Researcher: The target is a TIGR02391 family protein from Neisseria gonorrhoeae, and the binder is a 66-residue minibinder.

Target sequence: MHQDLHTACNDFYNEKKDYLSAAIEAVKVFEDKVQKQTGLHSIDGRELIEKAFGSKKSMLLLTNNKTQAEQNLEDGLEQLACGTWTGFRNPVQHELRANLSPSIFNDKDALDLISLVSYLLRKVEQTKKRAKPTSP

Starting binder: SNRPFTPEQRRTALDALLDYSDATYDLERFLREADGRGEEPDPVELARLRERNARAFARYMKAYAQ

What is the site like?

Modeller: It is mostly helical, running roughly from target M1 to Y19 and from D107 to Q126, with greasy side chains such as L5, L111 and I114 among charged ones. Binder helix 1 lies across it, helped by the N-terminal loop and helix 2. All structures and outcomes here are model predictions, untested by experiment.

Researcher: Each mutant is compared with the template, the best design so far. What does L14F+L18F do?

Modeller: Predicted binding is greatly improved, and this becomes the template. Both positions are on helix 1. L14 touches target F12 and Y13, whereas F14 meets H6, C9, N10, Y13 and L111. F18 keeps leucine's contacts with target L5 and H6 and adds I114. The broad rings probably fill this surface better, though the credit is shared.

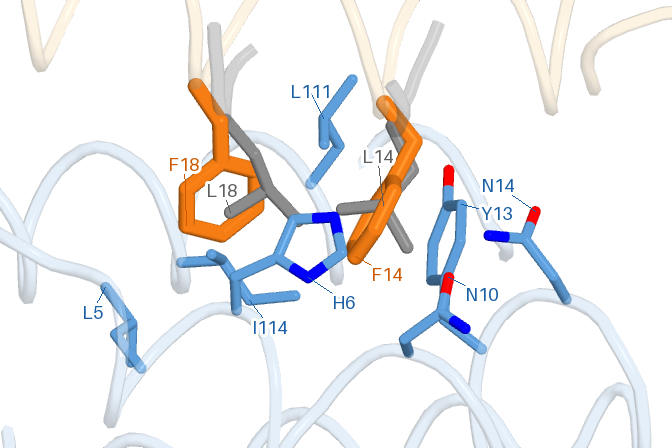
L14F+L18F near target H6, Y13 and I114, with old side chains gray, new ones orange and target residues blue. The close-ups each come from a single predicted structure, whose polar contacts are dashed; a bond that most other predictions lack is treated as absent in the text.

Researcher: And Y20H+L31I?

Modeller: The calculation disfavors it. Neither helix 1 position consistently touches the target, before or after. Binder Y25 loses contact with target M1, and binder E28 its packing against R122, so the effect may be indirect.

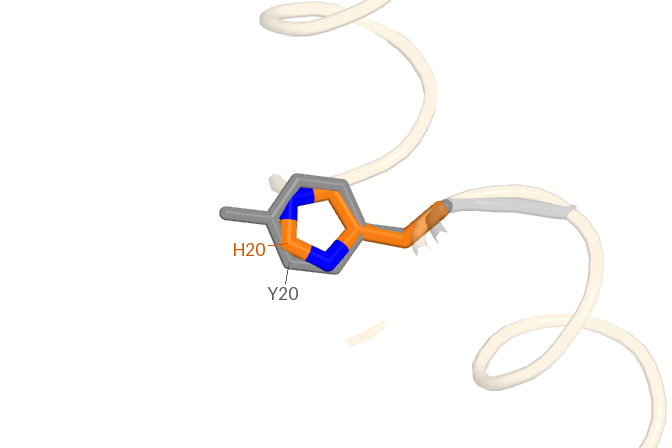
Y20H, with no target residue close enough to draw.

Researcher: What about Q9N+R10Y?

Modeller: Predicted binding is sharply reduced. Binder position 9 stays clear of the target, while R10, on helix 1, reaches target Y13, K17, Y19 and D107. Tyrosine hydrogen-bonds to K17 and removes the nearby like charge, but loses Y19 and D107. Arginine's flexible reach may matter more than that repulsion, although Q9N could contribute.

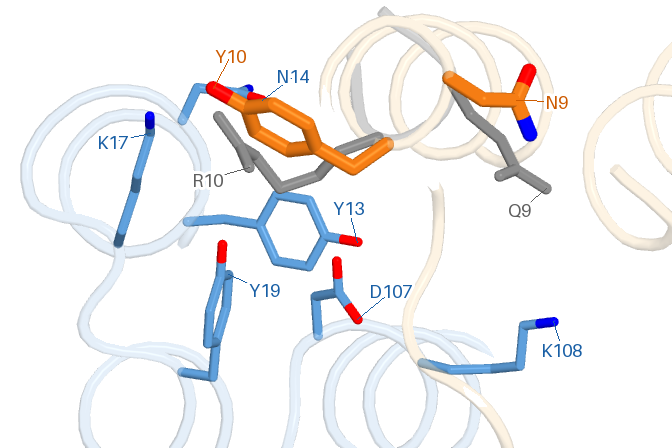
Q9N+R10Y beside target Y13, K17, Y19 and D107.

Researcher: How does R32H fare?

Modeller: Predicted binding is essentially unchanged, and the template stays. R32, late in helix 1, lies against target Q126 and hydrogen-bonds to its backbone, while histidine only grazes it. Binder Y25 gains a hydrogen bond to target E125, so the old bond may be dispensable or compensated.

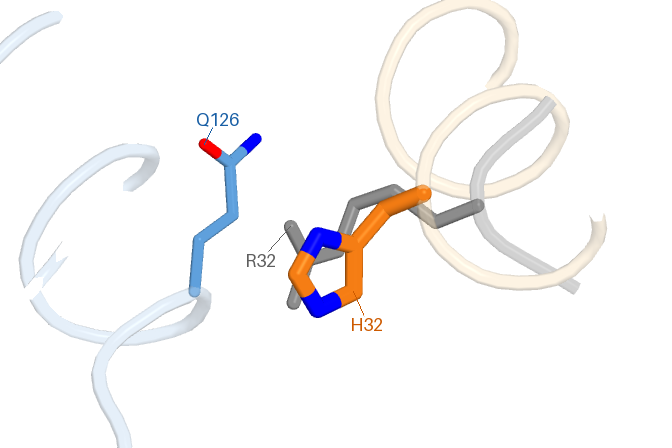
R32H beside target Q126.

Researcher: What happens with A13Y+F18Y?

Modeller: It is strongly disfavored by the calculation, with no reliable bound arrangement. In the template, A13 on helix 1 just brushes target L111, and F18 sits against L5, H6 and I114. Bulk at 13 might crowd the interface, or a hydroxyl at 18 might suit its greasy neighbours poorly.

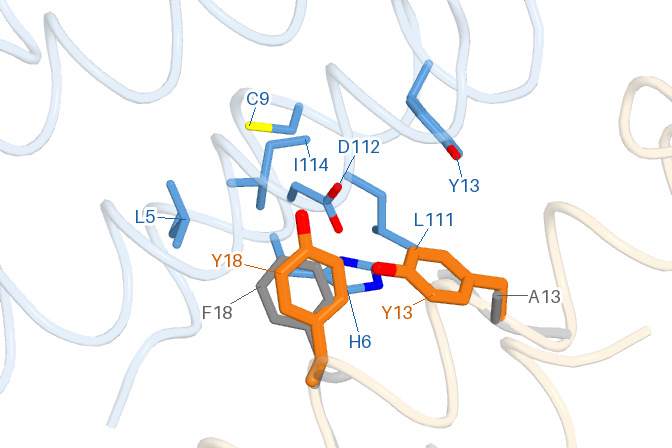
A13Y+F18Y laid onto the template's pose, near target L5, H6, L111 and I114.

Researcher: And R3K+R10Q?

Modeller: Predicted binding is much reduced. Binder R3, in the loop, makes a backbone hydrogen bond to target K108, which K3 scarcely reaches. Q10 hydrogen-bonds to target Y19 and the Y13 backbone but loses K17 and D107. Glutamine may be too short, though the edits cannot be separated.

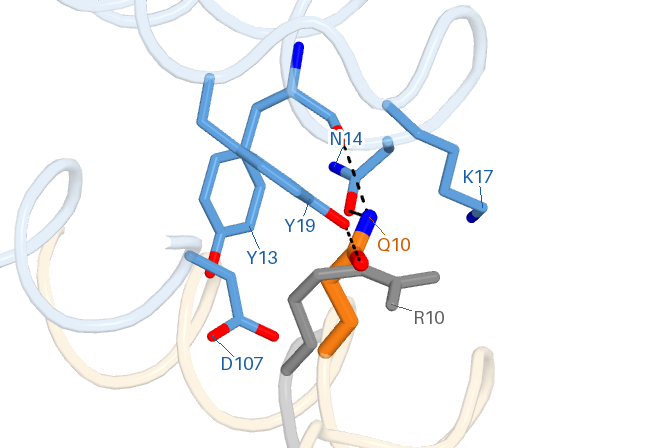
R10Q near target Y13, K17, Y19 and D107.

Researcher: What does F14Y+E28A give?

Modeller: A large reduction in predicted binding, and the binder's placement becomes uncertain. Alanine cannot make the salt bridges from E28, on helix 1, to target R122 and K123, or its hydrogen bond to Q126. Tyrosine also adds a hydroxyl where F14 nestles against target C9 and Y13. Either could be responsible.

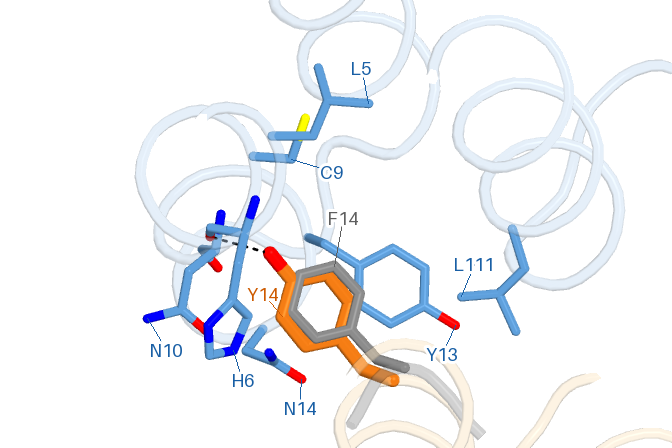
F14Y among target H6, C9, N10 and Y13.

Researcher: How about N2L+E28R?

Modeller: The calculation strongly disfavors it and finds no trustworthy complex. In the template, loop residue N2 makes a backbone hydrogen bond to target N106. E28R puts a positive charge where target R122 and K123 had an acidic partner, so repulsion is plausible, though N2L may contribute.

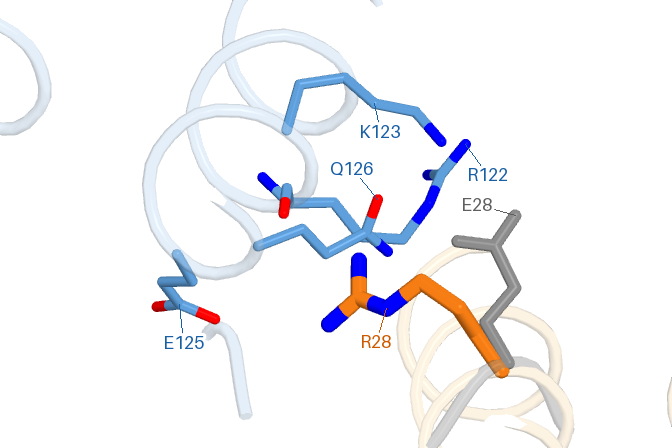
E28R laid onto the template's pose, near target R122, K123 and Q126.

Researcher: And R10M+Y64F?

Modeller: Predicted binding is greatly reduced, without a dependable pose. Methionine lacks arginine's polar tip for the area around target Y19 and D107. Phenylalanine lacks the hydroxyl with which Y64, on helix 2, can hydrogen-bond to target D112. Either loss could matter.

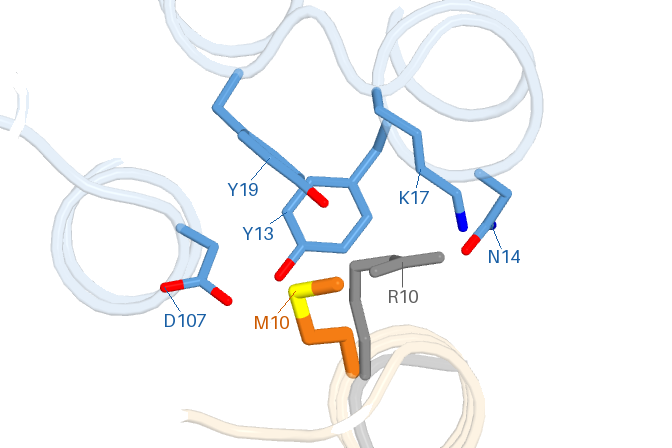
R10M near target Y13, K17, Y19 and D107.

Researcher: What does K62V do?

Modeller: It is disfavored by the calculation. Neither side chain at this helix 2 position has lasting contact with the target, and small shifts elsewhere do not clearly explain the result. Valine's weaker preference for helices is one possibility.

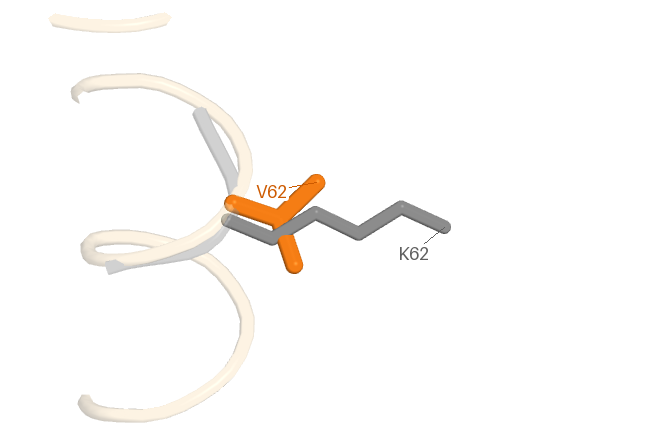
K62V, with no target residue within drawing range.

Researcher: What about S21L?

Modeller: Predicted binding is greatly improved, making this the template. Serine, midway along helix 1, hydrogen-bonds to target H2 and S118, and leucine rests against the same residues. Filling that space with a nonpolar side chain seems worth more than those bonds. Binder R10 also gains hydrogen bonds to the backbone of target Y13 and N14, while losing D107.

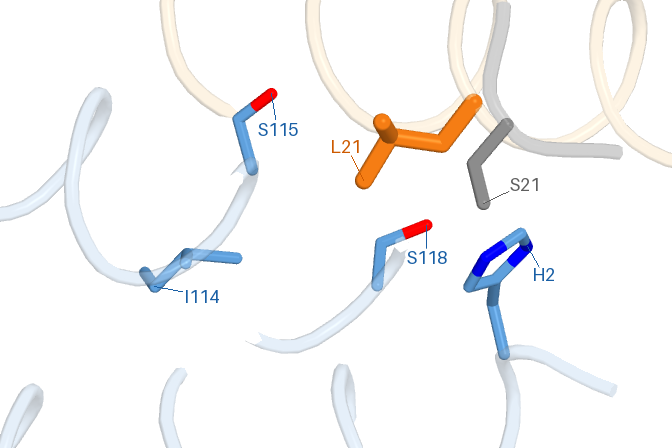
S21L near target H2, I114, S115 and S118.

Researcher: How does F5Y+F18L compare?

Modeller: Predicted binding is markedly reduced. In the binder loop, Y5 keeps phenylalanine's contacts with target D107, K108 and L111. L18 keeps target H6 but trades H2, L5 and I114 for M1 and N10. That makes position 18 the likelier cause, though this pair cannot establish it.

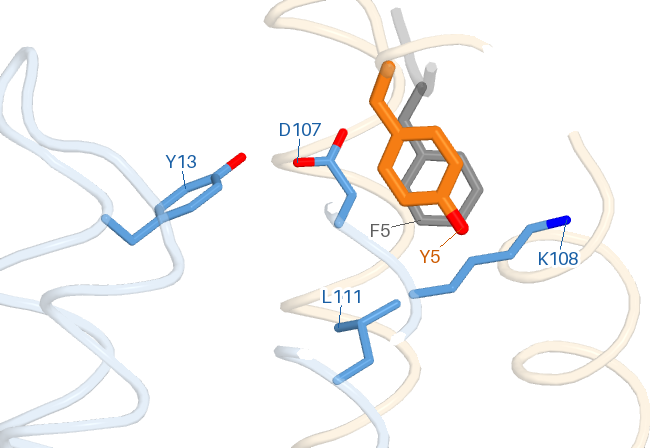
F5Y beside target D107, K108 and L111.

Researcher: And F14L+R32M?

Modeller: The calculation strongly disfavors it. M32 touches target Q126, as arginine does. L14 retains target Y13 and picks up F12, but leaves H6, C9, N10 and N14, while binder R10 loses Y13 and K17. The missing ring is the more plausible cause.

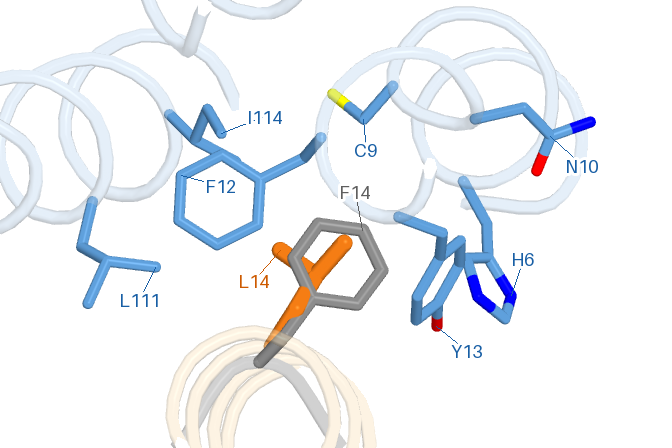
F14L near target H6, C9, F12 and Y13.

Researcher: What happens with P4N?

Modeller: Predicted binding is reduced. This loop proline only skims target D107, and asparagine contacts it more fully. However, binder S1 loses its backbone hydrogen bond to target K108, and binder R10 swaps its bonds to the Y13 and N14 backbone for a salt bridge with D107. Proline's rigidity may help position this end of the binder.

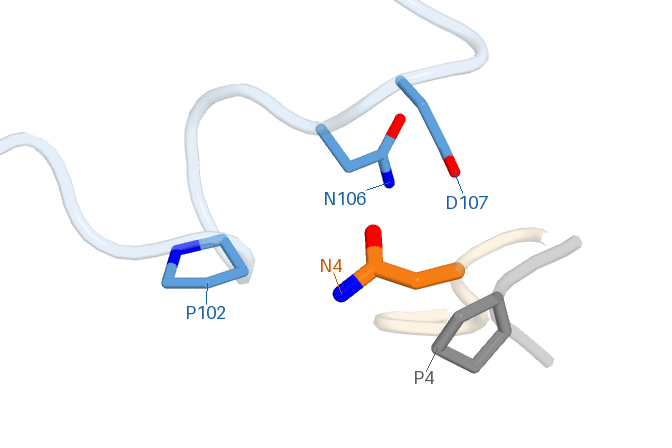
P4N near target P102, N106 and D107.

Researcher: What about F5M+F14L?

Modeller: It is heavily disfavored by the calculation. M5 preserves the contacts with target D107, K108 and L111, while L14 again gives up H6, C9, N10 and N14. Both mutants containing F14L fare poorly, which suggests the ring matters, although neither isolates it.

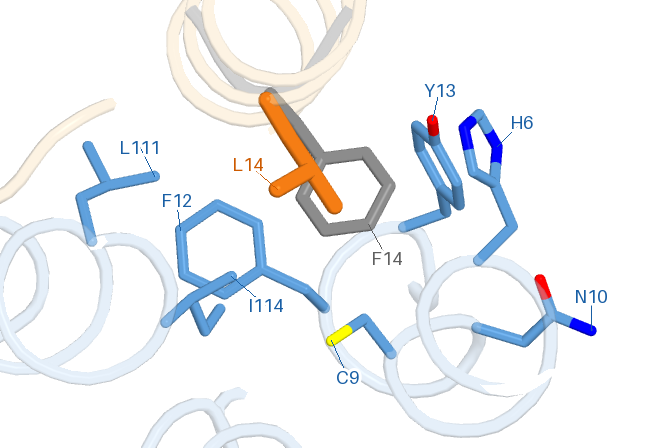
F14L near target C9, F12, Y13 and L111.

Researcher: And F18L alone?

Modeller: Predicted binding is greatly reduced. Leucine touches target M1 and H6 but loses H2, L5 and I114, and binder R10 loses some contacts too. This single edit isolates the benefit of F18, whose ring probably spans a gap that leucine cannot.

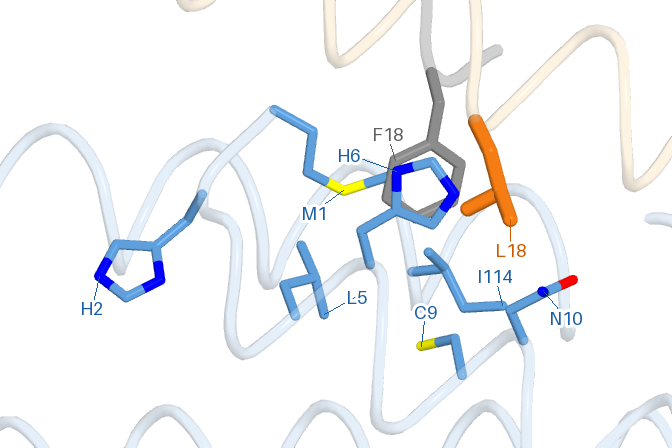
F18L among target M1, H2, L5, H6 and I114.

Researcher: Which design is best overall?

Modeller: The one carrying L14F+L18F+S21L, with greatly improved predicted binding over the start and a confidently modelled interface.

Final binder: SNRPFTPEQRRTAFDALFDYLDATYDLERFLREADGRGEEPDPVELARLRERNARAFARYMKAYAQ

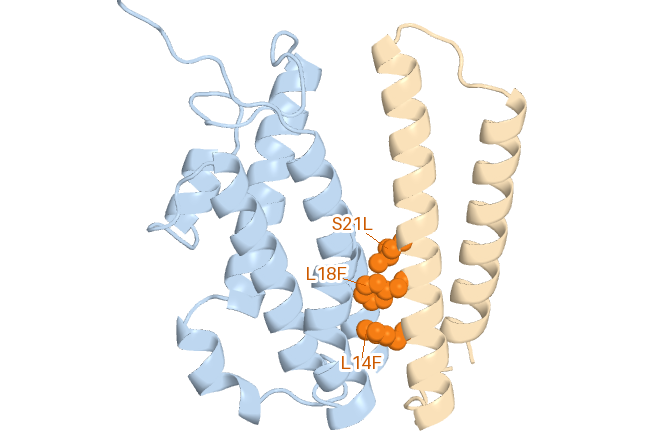
The final complex, with the target pale blue, the binder pale orange and changed side chains as orange spheres.

Researcher: So what does this target want from a binder?

Modeller: The predictions favor a nonpolar stripe along helix 1: F14 against target H6, C9 and Y13, F18 against L5, H6 and I114, and L21 against H2 and S118. Positions 18 and 21 have the clearest evidence, from single edits. Around that stripe, paired edits suggest keeping a long, polar R10 near target Y13 and Y19, an acidic E28 facing R122 and K123, and Y64's hydrogen bond to D112. Binder F5 covers target K108 and L111, though its ring is not shown to be essential, and position 32 tolerates histidine.

The predictions argue against leucine at 18 and probably 14, and more tentatively against tyrosine at either, bulk at 13 or positive charge at 28. They also favor keeping P4 and K62, since even residues with little or no target contact can affect predicted binding.